The binder covers a largely helical, alanine-rich patch and its neighbouring loops on a GTPase from Herminiimonas sp. It is a nanobody of 113 residues, numbered sequentially along the chain. All structures here are computed, and every statement about binding is a prediction drawn from a modelled interface, not a measurement.

Target sequence: MTACTLVAGGSGTQRQAAIAARIDPQVGTAVILEGLHDAGSPLASAIATPLLQVTTIAVGCPCCGDGLVMRVTLDRVLRRQPATLYVSLADATHVPHFQQYLRAPPYAALVSLCPVVDCDA

Starting nanobody: EVQLVESGGGVVQPGGSLRLSCVASRIDVSRSGFAWYRQTPGNQRDWLATISRILLKFYADSVKGRFTVSRDNAKNTVYLQMNSLRPEDTALYYCRDEIEEYWGQGTLVTVSS

This is the structural model for those sequences.
Amino acid sequence: MTACTLVAGGSGTQRQAAIAARIDPQVGTAVILEGLHDAGSPLASAIATPLLQVTTIAVGCPCCGDGLVMRVTLDRVLRRQPATLYVSLADATHVPHFQQYLRAPPYAALVSLCPVVDCDA
Amino acid sequence: EVQLVESGGGVVQPGGSLRLSCVASRIDVSRSGFAWYRQTPGNQRDWLATISRILLKFYADSVKGRFTVSRDNAKNTVYLQMNSLRPEDTALYYCRDEIEEYWGQGTLVTVSS
């Protein structure tokens, strides 16, 4: 089972800093970053390793199938069975629905939800 | 409960160096991950550097090669060594415990010719 942590609130850079502070290179770690990253973002300069994979996806139009890119990316990432997954959500109001989504099949059998990291200051 | 106190800010000429300290109380810095941010008036806080619990270090492109983050467990302190300072580095500098989610109060750095 993959330990999944949702990261929300604050700026995209703050969410990446929270993820960077938690990364352990001794375990397989995947990160999904929703939204445009700014120059100087913590994970933009991370050196890719066999144990750390970072995927950035654009935030889609909420009215035009806003979950599809995230879902496809999540499925691809989880197929690799990482020990740990961080998902940076561009919109904090999506956290409750995304948690419900991950608690349903097929993800209920694939992920174990950790406490949400809230970067709002 | 948790308190982070930054110090070491001041006025320095371009090209100079400063070492910022972030002293923690009621937490053990060795069990947490920390980041440094800076803020100029009218702007959001910019991330600069992170040191993870296991001493991995990450840097913003704007400071890579000039700034170094470190941790001294014996003094319960996180540091930001700032070299080759430029006028655009003038800002209020904050440390943050990224895992326990606490901010310091900030220390002012002014780089002026």

Initially, the binder's framework, CDR2 and CDR3 meet the target from Thr13 to Pro25 and at Ser41 and Pro42. Changes always refer to binder residues, and the residues they touch belong to the target. Each variant is compared with the baseline, the best design so far.

## Variant 1: Arg53Tyr and Arg96Lys

Arg53 in CDR2 only grazes Ala21 and Asp24, and Arg96 in CDR3 has no lasting contact. The variant is predicted to bind far better and becomes the baseline. Tyr53 rests on Ile23 and Pro25, while Lys96 lies near the like-charged Arg22. The pose shifts: the binder's Gly33 gains a backbone-to-backbone hydrogen bond with Ala21, its Trp47 trades Pro42 for Gln14, and its Thr50 moves from Ala20 and Ala21 to Ala17. This reseating may explain the gain, but neither change can be credited alone.

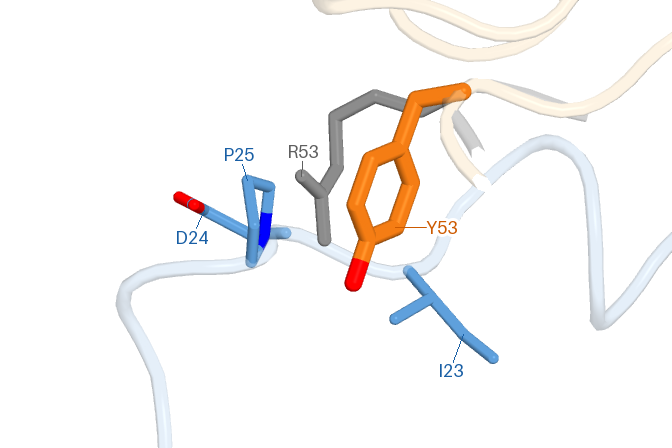
Arg53Tyr near Ile23, Asp24 and Pro25, with the old binder laid onto the new pose, the old side chain gray, the new one orange and target residues blue. Only one of the repeated predictions is pictured each time, with dashes for its possible hydrogen bonds; the text counts only contacts that most of the models share.

## Variant 2: Lys57Leu and Glu101Trp

Lys57 in CDR2 brushes Pro42, and Glu101 in CDR3 forms a salt bridge with Arg22. Predicted binding is far worse, and the model cannot place the binder reliably. Exchanging an acid for a bulky indole beside arginine may be responsible, though Lys57Leu could contribute.

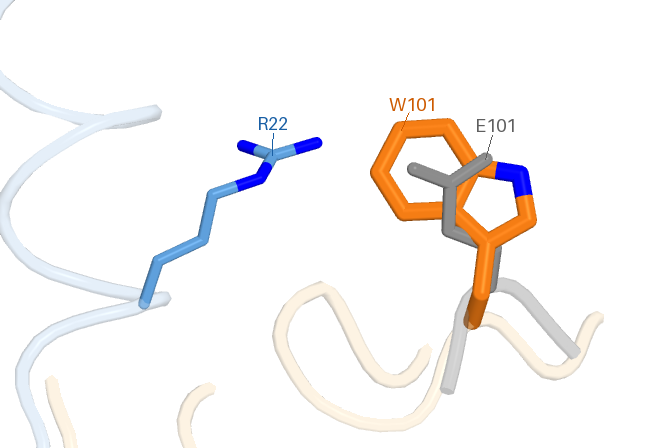
Glu101Trp beside Arg22, with the variant laid onto the earlier pose.

## Variant 3: Ser52Ala

Ser52 in CDR2 lies against Ala20. This single change is predicted to improve binding and is carried forward. Ala52 keeps the same contact, so the contacts alone do not explain the gain. A small side chain without a hydroxyl may better suit alanine's methyl group.

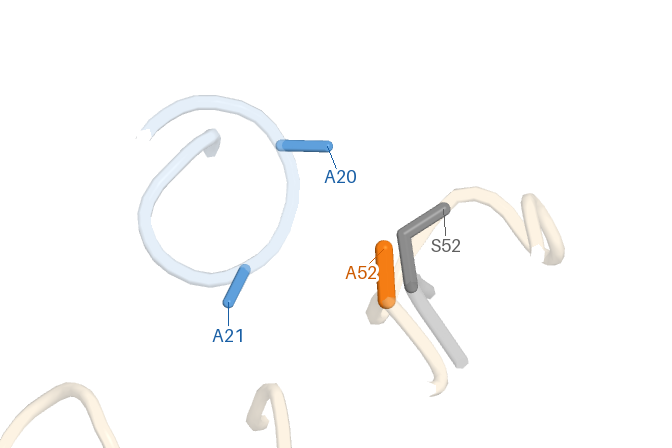
Ser52Ala beside Ala20 and Ala21.

## Variant 4: Tyr53Arg and Phe58Leu

In CDR2, Tyr53 rests on Pro25, and Phe58 spreads over Thr13, Gln16, Ala17, Ala20, Pro42 and Leu43. The pair is predicted to bind better, and both changes enter the baseline. The restored Arg53 lies along Asp24 and Pro25 and now forms a salt bridge with Asp24. Leu58 covers only Gln16, Ala17 and Pro42, and the binder's Thr50 regains Ala21. The charge pair, the smaller side chain at 58 or both may help.

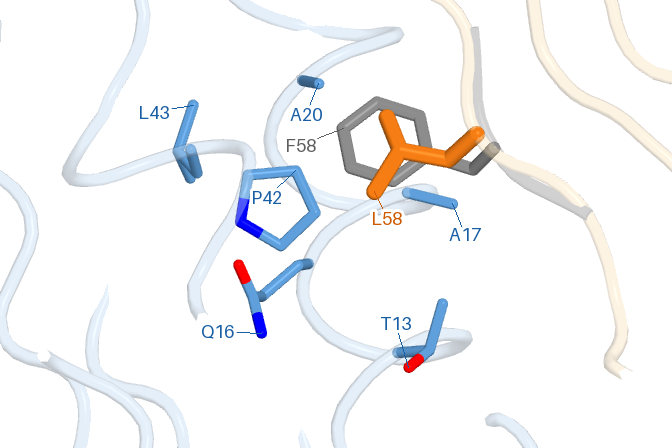
Phe58Leu among Thr13, Gln16, Ala17, Ala20, Pro42 and Leu43.

## Variant 5: Gly33Asp and Glu98His

Gly33 in CDR1 makes the backbone hydrogen bond to Ala21. Glu98 in CDR3 touches Ala21 and holds Arg22 through a salt bridge and a hydrogen bond to its backbone. The prediction is for far worse binding, with no dependable pose. Histidine cannot supply the negative charge, and aspartate may crowd the close backbone approach.

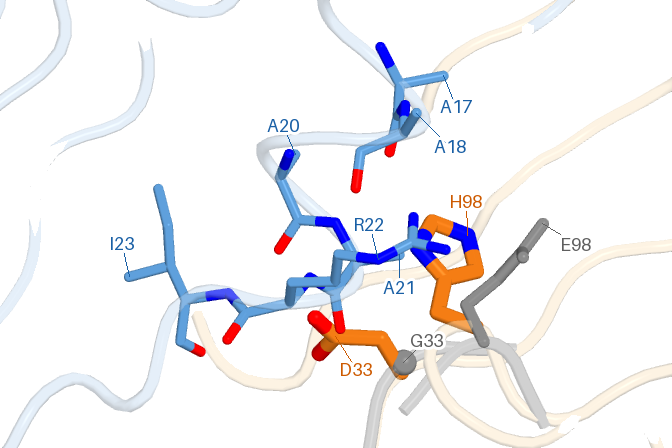
Glu98His and Gly33Asp near Ala17, Ala18 and Ala20 to Ile23, with the variant laid onto the earlier pose.

## Variant 6: Thr50Tyr and Ile54Asp

Within CDR2, Thr50 sits on Ala17 and Ala21, and Ile54 meets Ile23. This variant is predicted to bind far worse, and its placement is uncertain. Tyrosine may be too large against the helix, while aspartate puts a charge at a hydrophobic contact.

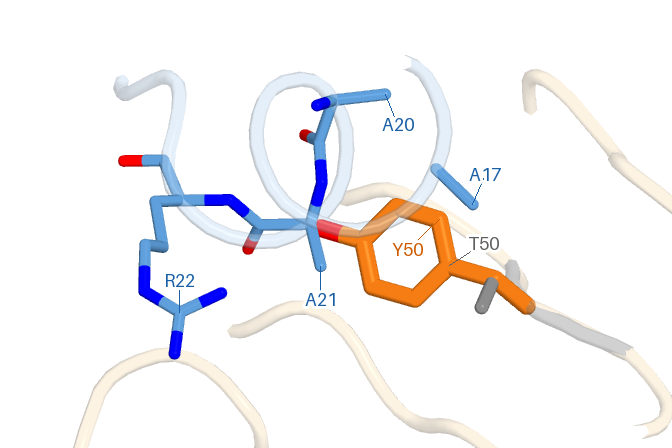
Thr50Tyr near Ala17, Ala20, Ala21 and Arg22, with the variant laid onto the earlier pose.

## Variant 7: Ala52Ser and Glu101Gly

Ala52 touches Ala20, and Glu101 pairs with Arg22. Predicted binding is about the same, so the baseline stays. Ser52 still meets Ala20, but Gly101 holds no contact. The binder's Arg53 adds a hydrogen bond to the Ile23 backbone and its Ile54 reaches Pro25, which may offset the loss. The Glu101 salt bridge thus appears dispensable here, and alanine's advantage at 52 may depend on context.

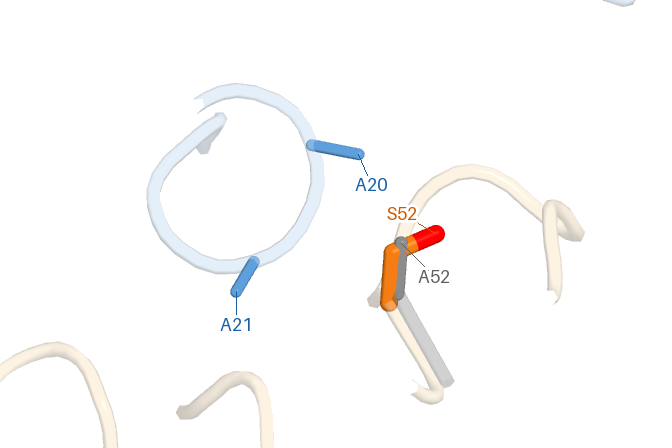
Ala52Ser beside Ala20 and Ala21.

## Variant 8: Gly33Ala and Ile99Glu

Gly33 bonds to the Ala21 backbone, and Ile99 in CDR3 lies against Arg22. Together the changes are predicted to bind worse. Ala33 touches Ala21 without the hydrogen bond, and Glu99 forms no stable contact despite its complementary charge. Elsewhere in the binder, Thr50 loses Ala21, Lys96 leaves Arg22, Arg53 trades Pro25 for a hydrogen bond to the Ile23 backbone, and Ile54 gains Pro25. The lost backbone bond and isoleucine packing are both plausible causes.

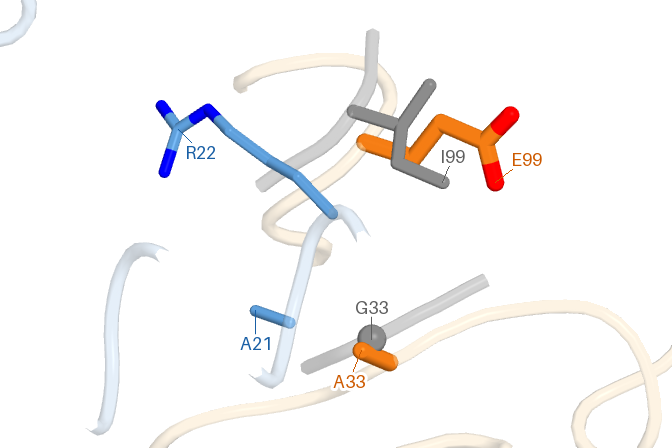
Gly33Ala and Ile99Glu near Ala21 and Arg22.

## Variant 9: Thr50Trp and Arg53His

Thr50 contacts Ala17 and Ala21, while Arg53 lies on Pro25 and pairs with Asp24. Binding is predicted to be far worse, and no trustworthy pose emerges. Tryptophan probably overfills the space at 50, and the shorter, mostly neutral histidine is unlikely to keep the salt bridge.

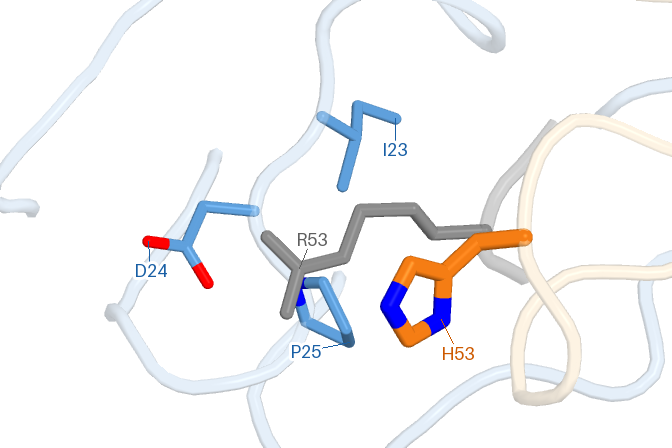
Arg53His near Ile23, Asp24 and Pro25.

## Variant 10: Gly33Val and Leu58Phe

Gly33 provides the backbone bond to Ala21, and Leu58 covers Gln16, Ala17 and Pro42. The model predicts far worse binding and settles on no clear arrangement. Earlier baselines accommodate Phe58, so the branched valine at 33 is the likelier cause, although it is not tested alone.

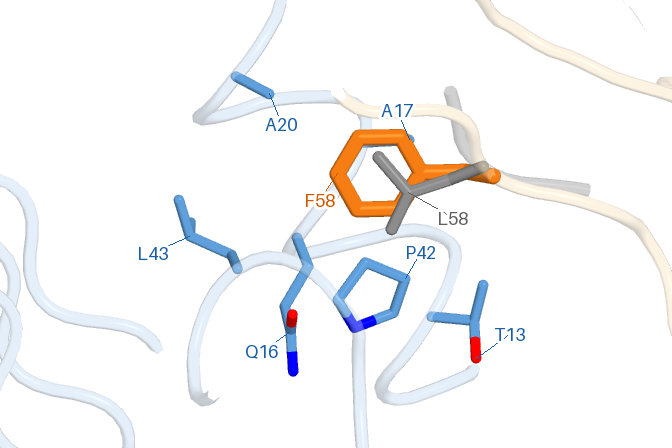
Leu58Phe among Thr13, Gln16, Ala17, Ala20, Pro42 and Leu43.

## Variant 11: Ala52Leu and Glu98Tyr

Ala52 rests on Ala20, and Glu98 engages Ala21 and Arg22. The result is far worse predicted binding, without a reliable pose. Both changes add bulk near the helix and tyrosine also removes a charge partner for Arg22, so either could be disruptive.

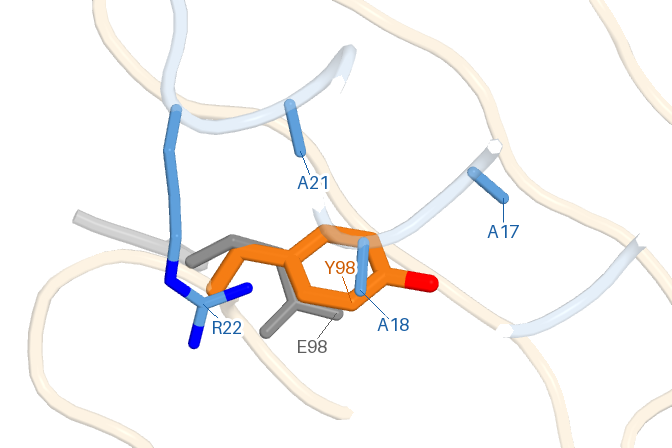
Glu98Tyr near Ala17, Ala18, Ala21 and Arg22.

## Variant 12: Gly33Tyr and Thr50Asp

Gly33 and Thr50 both meet Ala21, and Thr50 also touches Ala17. This combination is predicted to bind far worse, leaving the binder's position unresolved. A ring at 33 probably blocks the backbone approach, and aspartate would find no charge partner among the alanines.

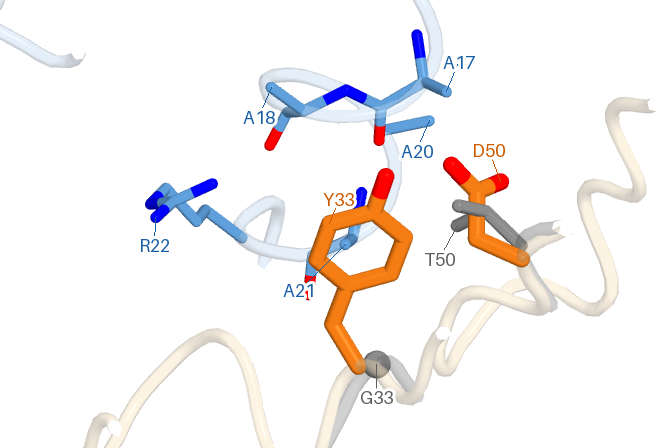
Gly33Tyr and Thr50Asp near Ala17, Ala18, Ala20, Ala21 and Arg22, with the variant laid onto the earlier pose.

## Variant 13: Thr50Tyr and Leu56Asn

Thr50 faces Ala17 and Ala21, and Leu56 in CDR2 lies on Pro42 and Leu43. Predicted binding is far worse, and the pose is uncertain. Tyr50 has now accompanied this outcome with different partners, which suggests crowding, though polar asparagine may also suit the hydrophobic patch poorly.

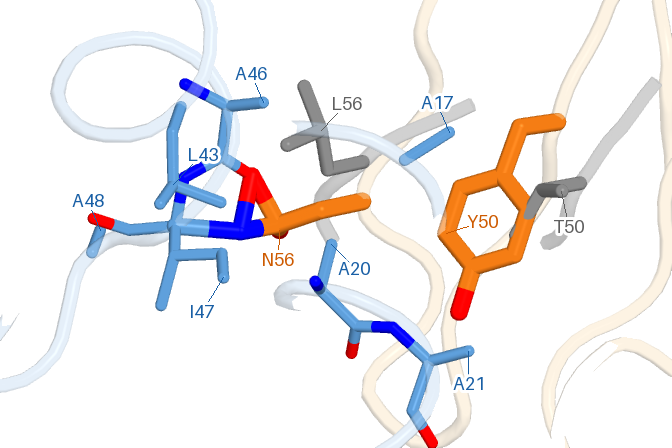
Leu56Asn and Thr50Tyr near Ala17, Ala20, Ala21, Leu43, Ala46, Ile47 and Ala48.

## Variant 14: Leu56Met

Leu56 covers Pro42 and Leu43. The change leaves predicted binding essentially level and is not kept. Met56 retains those contacts and reaches Ala46, while the binder's Ile54 adds Pro25. The patch seems to accept either hydrophobic side chain, with no clear reward for extra reach.

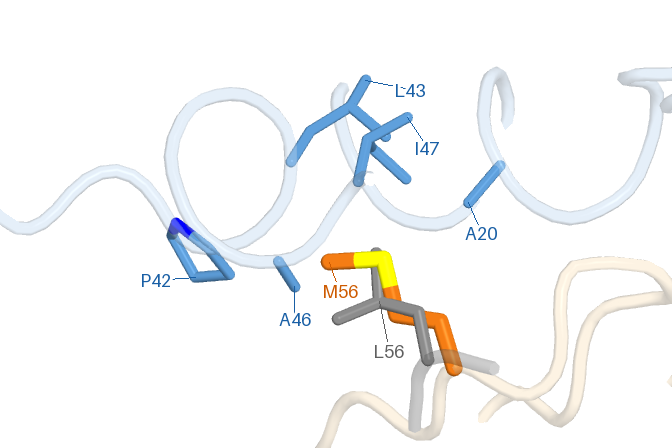
Leu56Met near Ala20, Pro42, Leu43, Ala46 and Ile47.

## Variant 15: Ala52Val and Arg53Leu

Ala52 touches Ala20, and Arg53 contacts Pro25 and forms the Asp24 salt bridge. The variant is predicted to bind far worse. Val52 meets Ala20 and Ala21, while Leu53 moves to Ile47, giving up the salt bridge. In the binder, Leu58 gains Thr13, but Gly33 loses its backbone bond, Thr50 loses Ala21 and Ile54 loses Ile23. Valine may wedge the binder off the helix, compounding the lost charge pair.

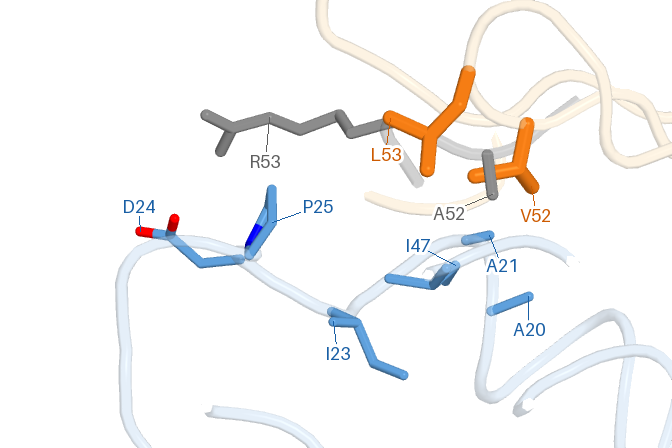
Ala52Val and Arg53Leu near Ala20, Ala21, Ile23, Asp24, Pro25 and Ile47.

## Variant 16: Thr50Gly

Thr50 lies against Ala17 and Ala21. Removing its side chain is predicted to make binding worse. Gly50 makes no persistent contact, and a new contact between the binder's Ile54 and Pro25 does not compensate. Threonine probably fills a small space that glycine leaves empty.

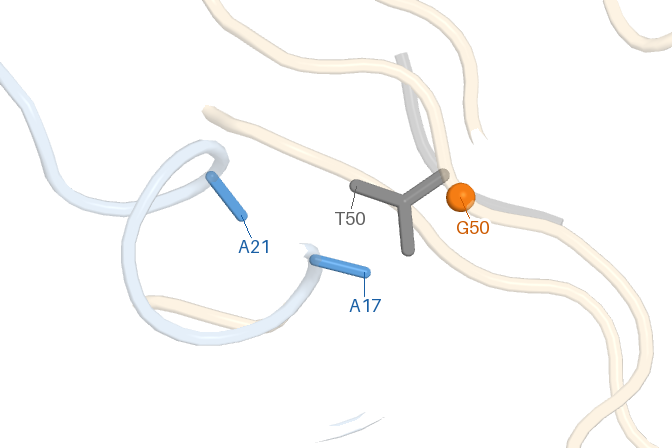
Thr50Gly beside Ala17 and Ala21.

## What the predictions favor

The best design is variant 4, which carries Ser52Ala, Phe58Leu and Arg96Lys, with position 53 back at arginine. It is predicted to bind far better than the start, with a confidently modelled interface.

Final nanobody: EVQLVESGGGVVQPGGSLRLSCVASRIDVSRSGFAWYRQTPGNQRDWLATIARILLKLYADSVKGRFTVSRDNAKNTVYLQMNSLRPEDTALYYCKDEIEEYWGQGTLVTVSS

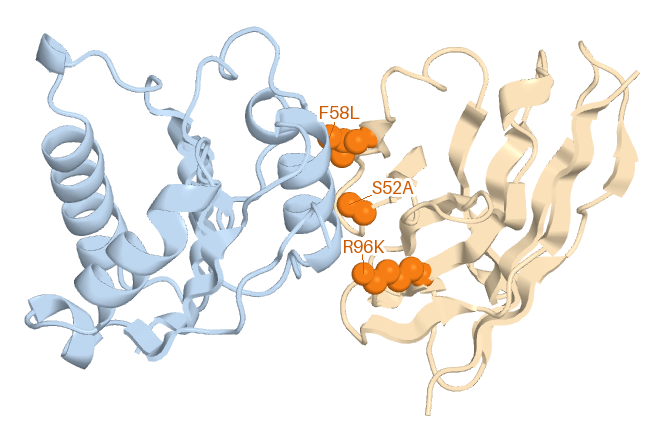
The final complex, with the target pale blue, the binder pale orange and side chains that differ from the start as orange spheres.

The predictions favor small binder residues against the target's Ala17, Ala20 and Ala21: glycine at 33 for the backbone hydrogen bond, threonine at 50, and alanine or possibly serine at 52. Hydrophobic side chains surround this centre, with Trp47 on Thr13, Gln14 and Ala17, Ile54 on Ile23, leucine or methionine at 56 on Pro42 and Leu43, and Leu58 on Gln16, Ala17 and Pro42.

At the charged edge, the favored design pairs the binder's Arg53 with Asp24 and sets its Glu98 and Ile99 against Arg22, while the additional salt bridge from Glu101 appears optional. The predictions argue against added bulk or charge at 33 and 50, larger residues at 52, an emptied position 50 and replacement of Glu98. Of these cautions, only the one against glycine at 50 rests on a single change; the others are inferred from pairs.